Side-chain substitutions in a minibinder against a bacterial DNA-binding protein

The target is a DNA-binding protein from Oceanospirillaceae, or possibly one domain of it.

Target sequence: MSTPLDRFLLLLEVEGVKLPWLEERTGIKRKRWATVKAGSVEMRAAETEALAKLWPEYGYWLATGEELPEAGQISPMTKREQKRLKPTPKAG

Starting minibinder sequence: MSSPREIIREVVRILLRMKRRAERSGGDSEEAERLIERAKKLIKSYKRAIKRSRDDENADLFLFILEYIVPRFIRAIRELRRERRRQ

Predicted structure:
Amino acid sequence: MSTPLDRFLLLLEVEGVKLPWLEERTGIKRKRWATVKAGSVEMRAAETEALAKLWPEYGYWLATGEELPEAGQISPMTKREQKRLKPTPKAG
Amino acid sequence: MSSPREIIREVVRILLRMKRRAERSGGDSEEAERLIERAKKLIKSYKRAIKRSRDDENADLFLFILEYIVPRFIRAIRELRRERRRQ
């Protein structure tokens, strides 16, 4: 039973992105991301939505902690595992 | 009254059923468009239901997720053309 913060932290770790990169891509200031990451303030829907817009495939998981693989709604761990097992692109 | 996450799961279930029907029909473009129009009507009502869940702080996020998923299913149904099945 992960929290929104737990999922944010996992996304950061798996994707390997830094807070300045998040500021550049989302327009949300690095300081705000830092206080959310530290747990000093609650992670709000605005931050979750900003992450979901960058990684739409994580949107449902970011919101709920659950996946819908049949709709391509997965977690960062699942995406990493899929790349490990099937890195070859499909021939048209 | 269904929650937004339950609404999204139901929409996905319906869209998958429609996609499988389109696959079985051999990608007939008229059948595919009929299924797409039916799906659009259902999704419109589900969007209203999510909007009425405004005491859910993630209601806008769930609307974004729904709007991301639906066009991808519609595109997949439309791409079921007979020529493409013969790859």

Every structure and outcome described here comes from computational prediction, and none has been measured in the laboratory.

Round 1 makes the substitution Glu57Val in the starting design, our first template, meaning the best design so far. Glu57, on binder helix 3, only grazes target Ala45. The variant ranks about level, and the template stays. Valine also just grazes Ala45, while binder Leu61 adds a contact with target Glu49. Position 57 seems too peripheral for its charge to matter much.

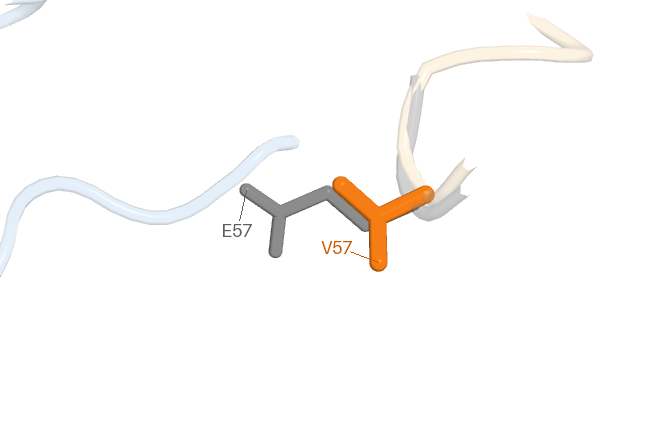
Binder Glu57Val, with the old side chain in gray and the new in orange; target residues, blue in close-ups, are too distant to appear here. These views use one predicted model apiece and draw its polar contacts as dashes; the text follows the consensus of the predictions, so the two can differ.

Round 2 tries Arg5Val on helix 1. The binder's arginine lies against target Tyr60 and Thr64 and forms a salt bridge with target Glu66. The substitution is predicted to weaken binding greatly and is dropped. Val5 has no lasting contact with the target, and binder Val12 shifts from target Glu70 to Leu68. A short, branched side chain probably can supply neither the reach nor the charge of arginine.

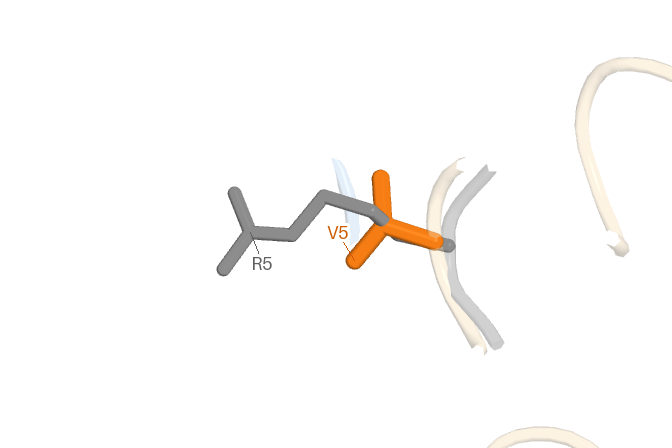
Binder Arg5Val, with the old binder laid onto the new pose and no target residue near enough to draw.

In round 3 the substitution is Ile69Tyr, at a helix 3 residue that rests on target Ala71 and Gln73. The variant ranks far lower, so isoleucine stays. The binder can no longer be placed reliably on the target, leaving no new contacts to interpret. One plausible reading is that an aromatic ring is too bulky for the space beside this target loop.

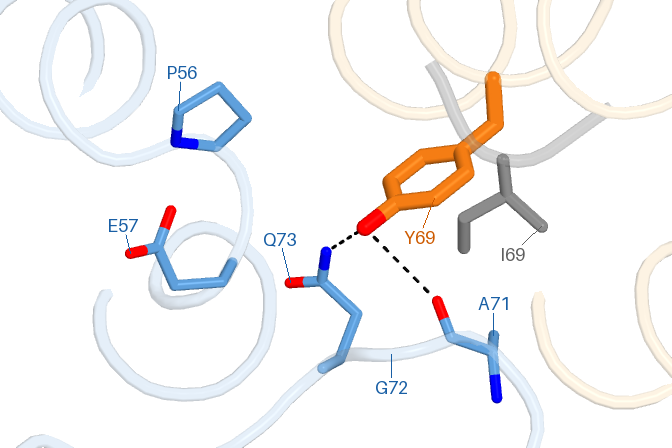
Binder Ile69Tyr with target Pro56, Glu57, Ala71, Gly72 and Gln73.

Round 4 introduces Leu61Tyr on helix 3, where leucine touches target Thr48 and Ala63. The result is a large predicted loss, and the template is unchanged. Again the arrangement of the complex is uncertain. Leucine may fit closely against these small residues on the target's helices, in a way that the longer, rigid tyrosine cannot.

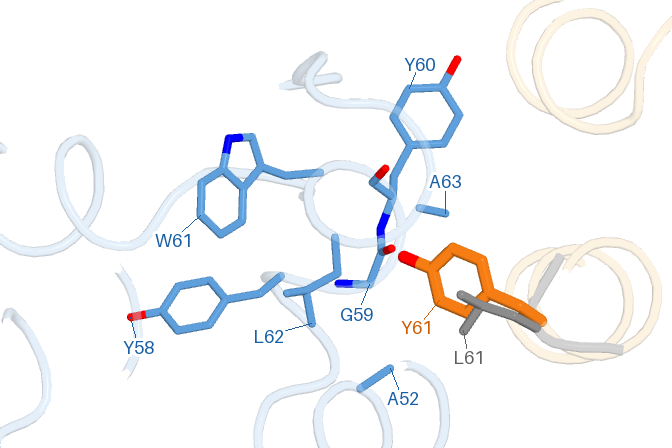
Binder Leu61Tyr laid onto the earlier design's pose, with target Ala52 and the stretch from Tyr58 to Ala63.

Round 5 combines Asp60Ser/Tyr68Thr on helix 3. Binder Asp60 only brushes target Glu49, and Tyr68 sits against target Pro56. The pair is predicted to boost binding, and this variant becomes the template. Ser60 forms a hydrogen bond to Glu49, and Thr68 keeps the contact with Pro56. Binder Leu61 also reaches Glu49, and binder Arg72 settles against target Ala71 and Gly72, although binder Arg9 loses touch with target Leu68.

Replacing a carboxylate next to a glutamate with a hydroxyl could turn repulsion into attraction, and the smaller threonine might let the helix seat more closely. Because the substitutions arrive together, neither can be given the credit.

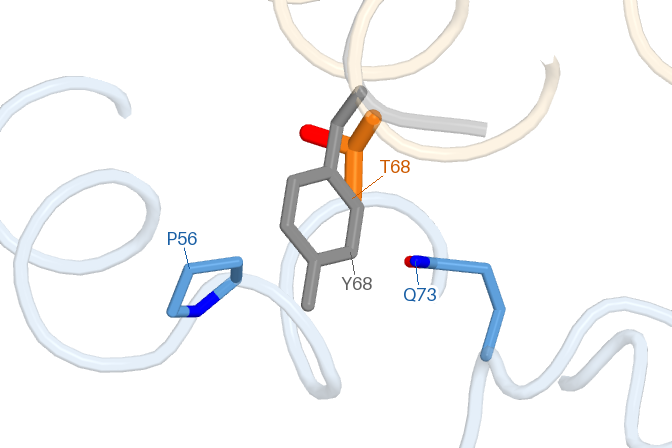
Binder Tyr68Thr with target Pro56 and Gln73.

Round 6 tests Glu57Pro. In the current template, binder Glu57 lies against target Ala45. Predicted binding is essentially unchanged, and glutamate is retained. Proline makes only a glancing contact with Ala45. It usually disrupts a helix but is often tolerated in the first turn, which may apply here. As with valine, little seems to depend on this side chain.

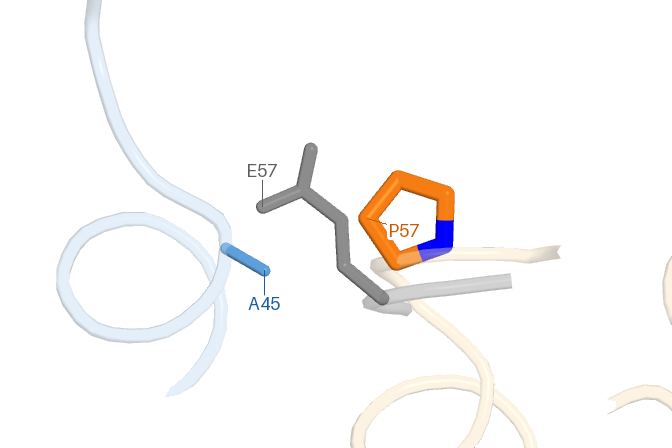
Binder Glu57Pro beside target Ala45.

Round 7 removes one carbon with Ile8Val, at a helix 1 position touching target Tyr60. The variant ranks about the same and is not carried forward. Valine still meets Tyr60, and binder Phe62 picks up a contact with that residue too. Either branched hydrophobic side chain appears sufficient to cover this part of the tyrosine.

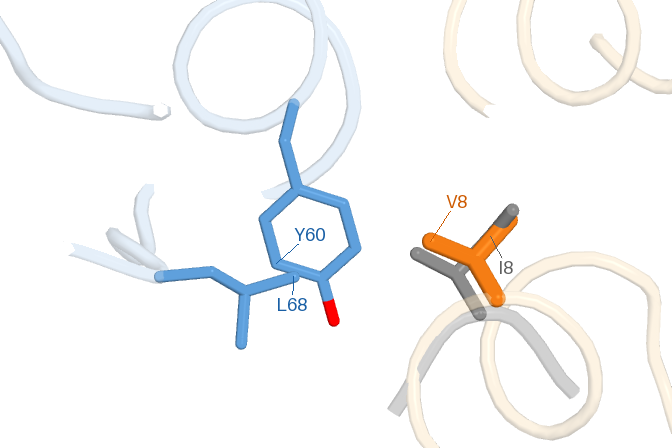
Binder Ile8Val with target Tyr60 and Leu68.

Round 8 moves one turn along helix 1 to Val12Ala. The valine contacts Glu70 and Ala71 in the target loop. This substitution is predicted to strengthen binding and joins the template. Ala12 only skims target Leu68, Glu70 and Ala71, so added contact does not explain the gain. Perhaps a smaller side chain lets the loop lie more comfortably against the binder. Filling more of an interface is not always favorable.

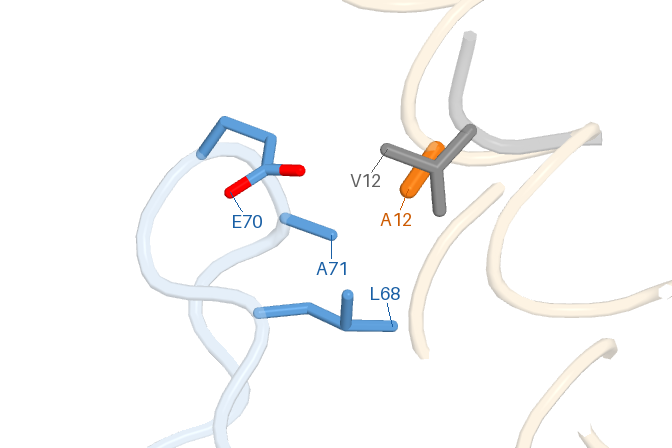
Binder Val12Ala with target Leu68, Glu70 and Ala71.

Round 9 makes Arg72His on helix 3. In the template, Arg72 donates a hydrogen bond to the backbone of target Glu70 and lies along target Ala71 and Gly72. The change is expected to hurt, and arginine stays. Histidine preserves the contacts with Ala71 and Gly72 but loses the hydrogen bond, probably because it is too short to reach the same backbone carbonyl.

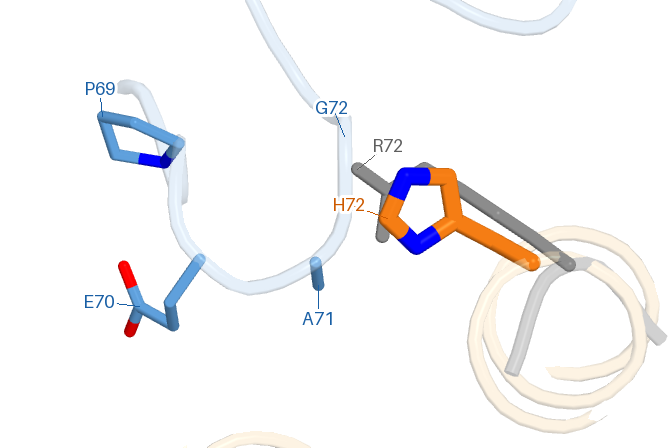
Binder Arg72His with target Pro69, Glu70, Ala71 and Gly72.

Round 10 tries Leu16Ile/Arg72His. Both binder residues meet target Glu70, Leu16 by packing from helix 1 and Arg72 through its hydrogen bond to the backbone. The variant ranks far lower and is set aside. Ile16 touches target Leu68 and Glu70, while His72 touches Ala71 and bonds to the backbone of Gly72. Binder Arg5 gives up target Tyr60 and Glu66 and bonds instead to the backbone of target Ala63. The loss exceeds that of Arg72His alone, suggesting that isoleucine adds a cost in this setting, perhaps by shifting helix 1.

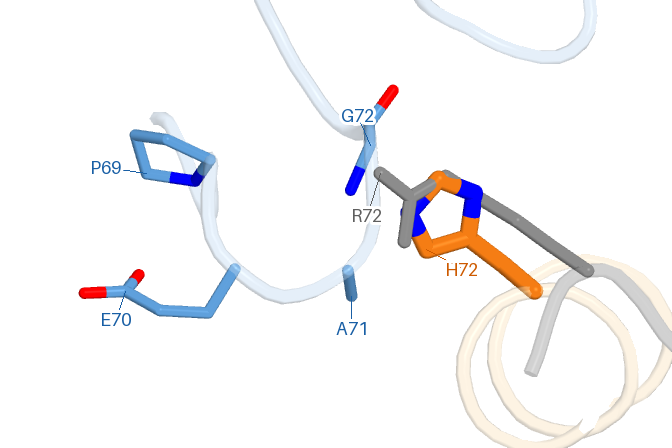
Arg72His in the Leu16Ile/Arg72His binder, with target Pro69 through Gly72.

Round 11 uses Ala39Gly/Arg72His. Ala39, on binder helix 2, has no persistent target contact, while Arg72 holds the target loop from Glu70 to Gly72. The pair is predicted to diminish binding sharply and is not kept. Gly39 stays out of contact, and His72 again touches Ala71 and Gly72 without the bond to Glu70. Binder Arg5 loses its salt bridge to target Glu66, and binder Phe64 leaves target Pro56. Glycine favors helices much less than alanine does, so the extra loss may reflect a looser binder fold.

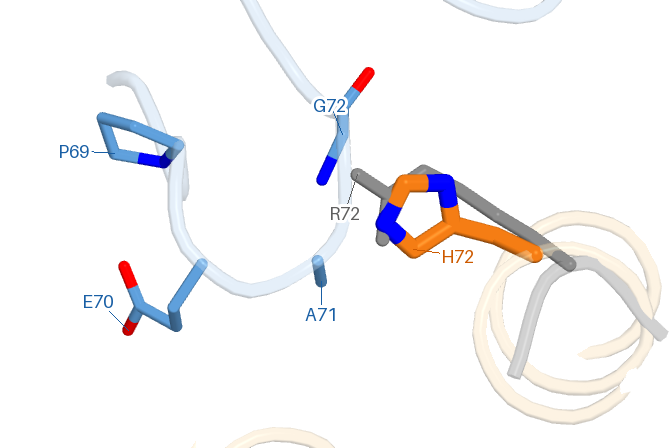
Arg72His in the Ala39Gly/Arg72His binder, with target Pro69 through Gly72.

Round 12 makes Lys19Asn/Arg84Ala, on binder helices 1 and 3 respectively. Neither original residue engages the target consistently. There is no clear predicted gain or loss, and the template stands. The replacements do not engage it either, so these two positive charges appear to contribute little to the interface.

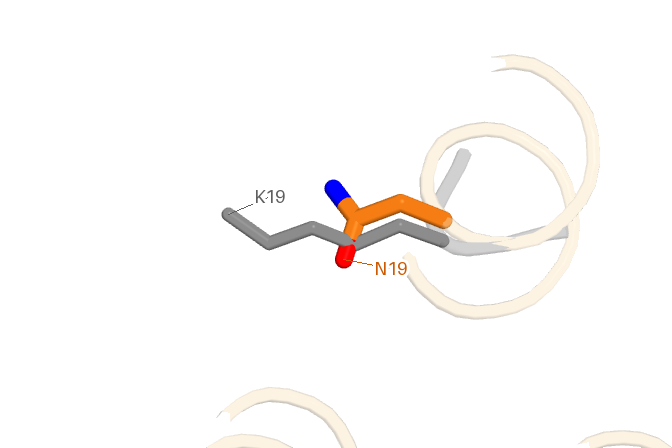
Binder Lys19Asn, with no target residue close enough to be shown.

Round 13 joins Arg5Ala/Arg72His. Binder Arg5 has a backbone hydrogen bond with target Tyr60, contacts with Tyr60 and Thr64, and the salt bridge to Glu66; Arg72 meets target Glu70 through Gly72. The variant ranks lower and is dropped. Ala5 scarcely reaches target Ala63 and Thr64, and His72 touches target Ala71 and bonds to its backbone. Binder Ile8 and Arg9 gain contacts with Thr64, while binder Leu61, Phe62 and Phe64 lose some packing.

The loss is of the same broad size as with Arg72His alone, and milder than with Arg5Val. Removing Arg5 therefore has no fixed cost. Its neighbors may partly compensate when the replacement is alanine, which also suits a helix better than valine does.

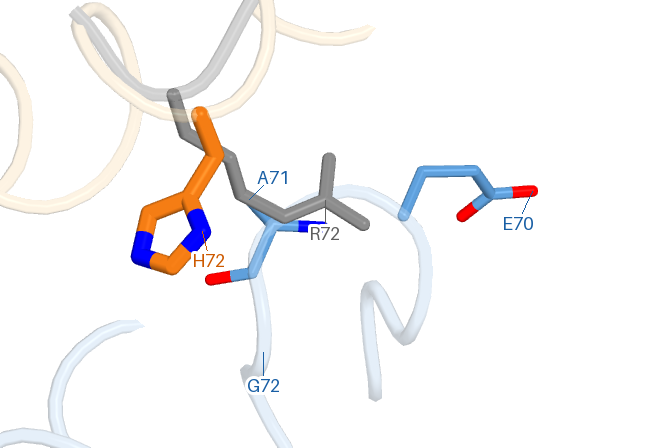
Arg72His in the Arg5Ala/Arg72His binder, with target Glu70, Ala71 and Gly72 and the old binder laid onto the new pose.

Round 14 tests Arg9Lys on helix 1. The arginine forms a hydrogen bond to target Tyr60, pairs with Glu66 and, in this template, touches Leu68. The variant ranks alongside the template, which keeps its arginine. Lysine lies against Tyr60 and Leu68 without either polar interaction. A long side chain that packs here may be enough, perhaps because binder Arg5 still pairs with Glu66.

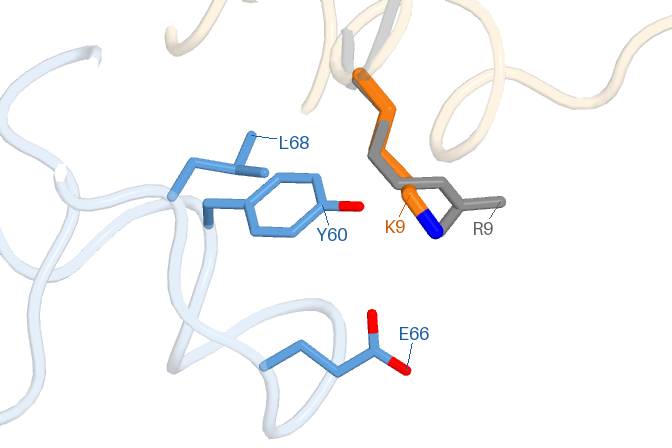
Binder Arg9Lys with target Tyr60, Glu66 and Leu68.

Round 15 applies Arg5Phe/Leu61Asn. Binder Arg5 engages target Tyr60, Thr64 and Glu66, and Leu61 rests on target Thr48, Glu49 and Ala63. The combination is expected to hurt badly and is discarded. No dependable arrangement of the complex emerges. Phenylalanine cannot form a salt bridge, and asparagine puts a polar amide where a hydrophobic group sat. Either could be costly, but their effects cannot be separated.

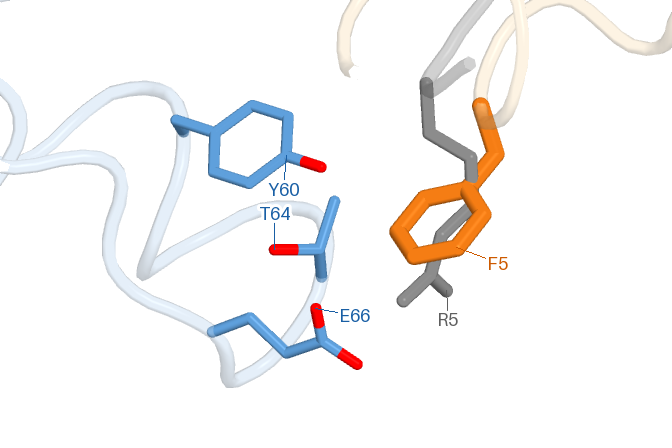
Binder Arg5Phe with target Tyr60, Thr64 and Glu66.

Round 16 makes Arg5Tyr/Ile69Val, changing the binder's arginine at target Tyr60, Thr64 and Glu66 and its isoleucine at target Ala71 and Gln73. A large predicted loss follows, and the template stays. Tyr5 contacts only target Ala63, whereas Val69 keeps its partners and adds target Leu68. Binder Ala12 and Leu16 gain contacts, but binder Phe62, Phe64 and Arg72 lose theirs with target Thr64, Pro56 and Gly72 respectively. The lost arginine interactions and altered seating are plausible causes, though a cost from valine cannot be excluded.

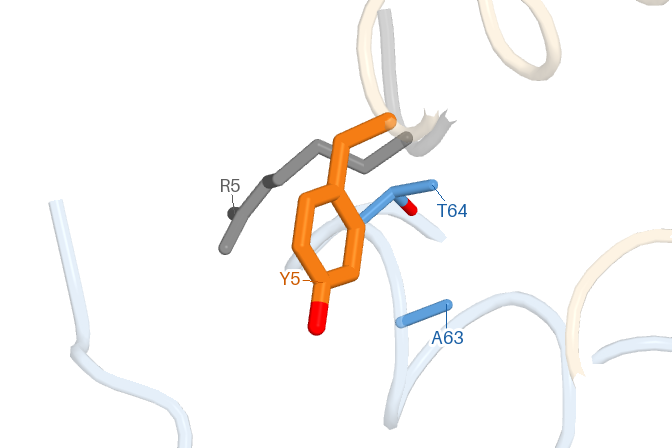
Binder Arg5Tyr with target Ala63 and Thr64, the old binder laid onto the new pose.

Round 17 tries Arg5Glu/Ala12Val on helix 1. This reverses the charge facing target Tyr60, Thr64 and Glu66, and restores valine where alanine skims target Leu68, Glu70 and Ala71. The pair is predicted to weaken binding and is not adopted. Glu5 only brushes target Ala63 and Thr64, and Val12 now sits on Tyr60 and Leu68. As in round 13, binder Arg9 picks up Thr64 while helix 3 loses some packing. Repulsion from Glu66 may contribute, but valine at position 12 already ranks below alanine, so the loss cannot be assigned to glutamate alone.

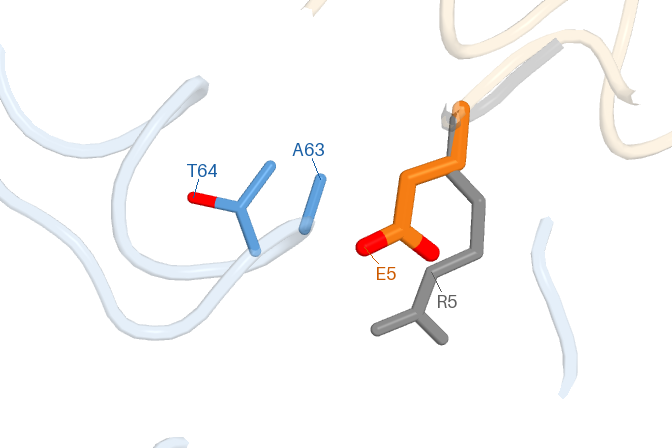
Binder Arg5Glu with target Ala63 and Thr64, the old binder laid onto the new pose.

The best design is the template from round 8, carrying Val12Ala/Asp60Ser/Tyr68Thr. It ranks far higher than the starting design, and its interface is predicted with confidence.

Final minibinder sequence: MSSPREIIREVARILLRMKRRAERSGGDSEEAERLIERAKKLIKSYKRAIKRSRDDENASLFLFILETIVPRFIRAIRELRRERRRQ

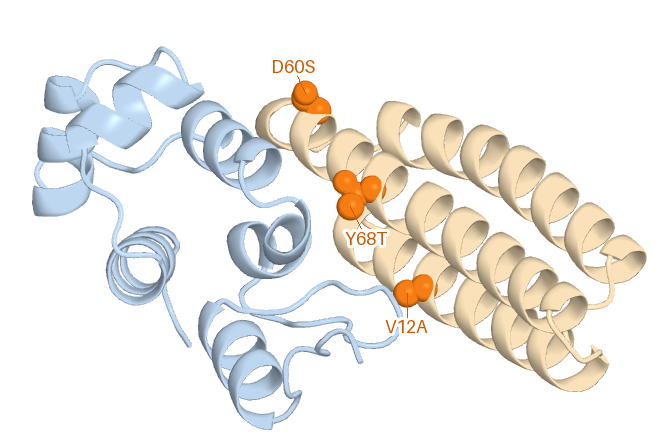
The final complex, with the target in pale blue, the binder in pale orange and the side chains that differ from the start as orange spheres.

The predictions favor a binder that covers target Tyr60 and the loop from Glu66 to Gln73 with helices 1 and 3. On helix 1, they favor arginine at position 5, where it can both lie against target Tyr60 and Thr64 and pair with Glu66. Binder position 8 accepts isoleucine or valine, position 9 accepts arginine or lysine, position 12 prefers alanine to valine, and position 16 is best left as leucine.

On helix 3, they favor medium-sized aliphatic residues, Leu61 and Ile69, and an arginine at position 72 that reaches the target loop's backbone. The small hydroxyl residues Ser60 and Thr68 are favored as a pair, facing target Glu49 and Pro56. Binder Phe62, Phe64 and Ile65 supply further hydrophobic packing on the target's helices, although no substitution tests them.

The changes to avoid, by these predictions, are tyrosine at binder position 61 or 69, histidine at 72, replacement of Arg5 and probably glycine within helix 2. Binder positions 19, 57 and 84 tolerate the substitutions tried and appear to offer the most freedom.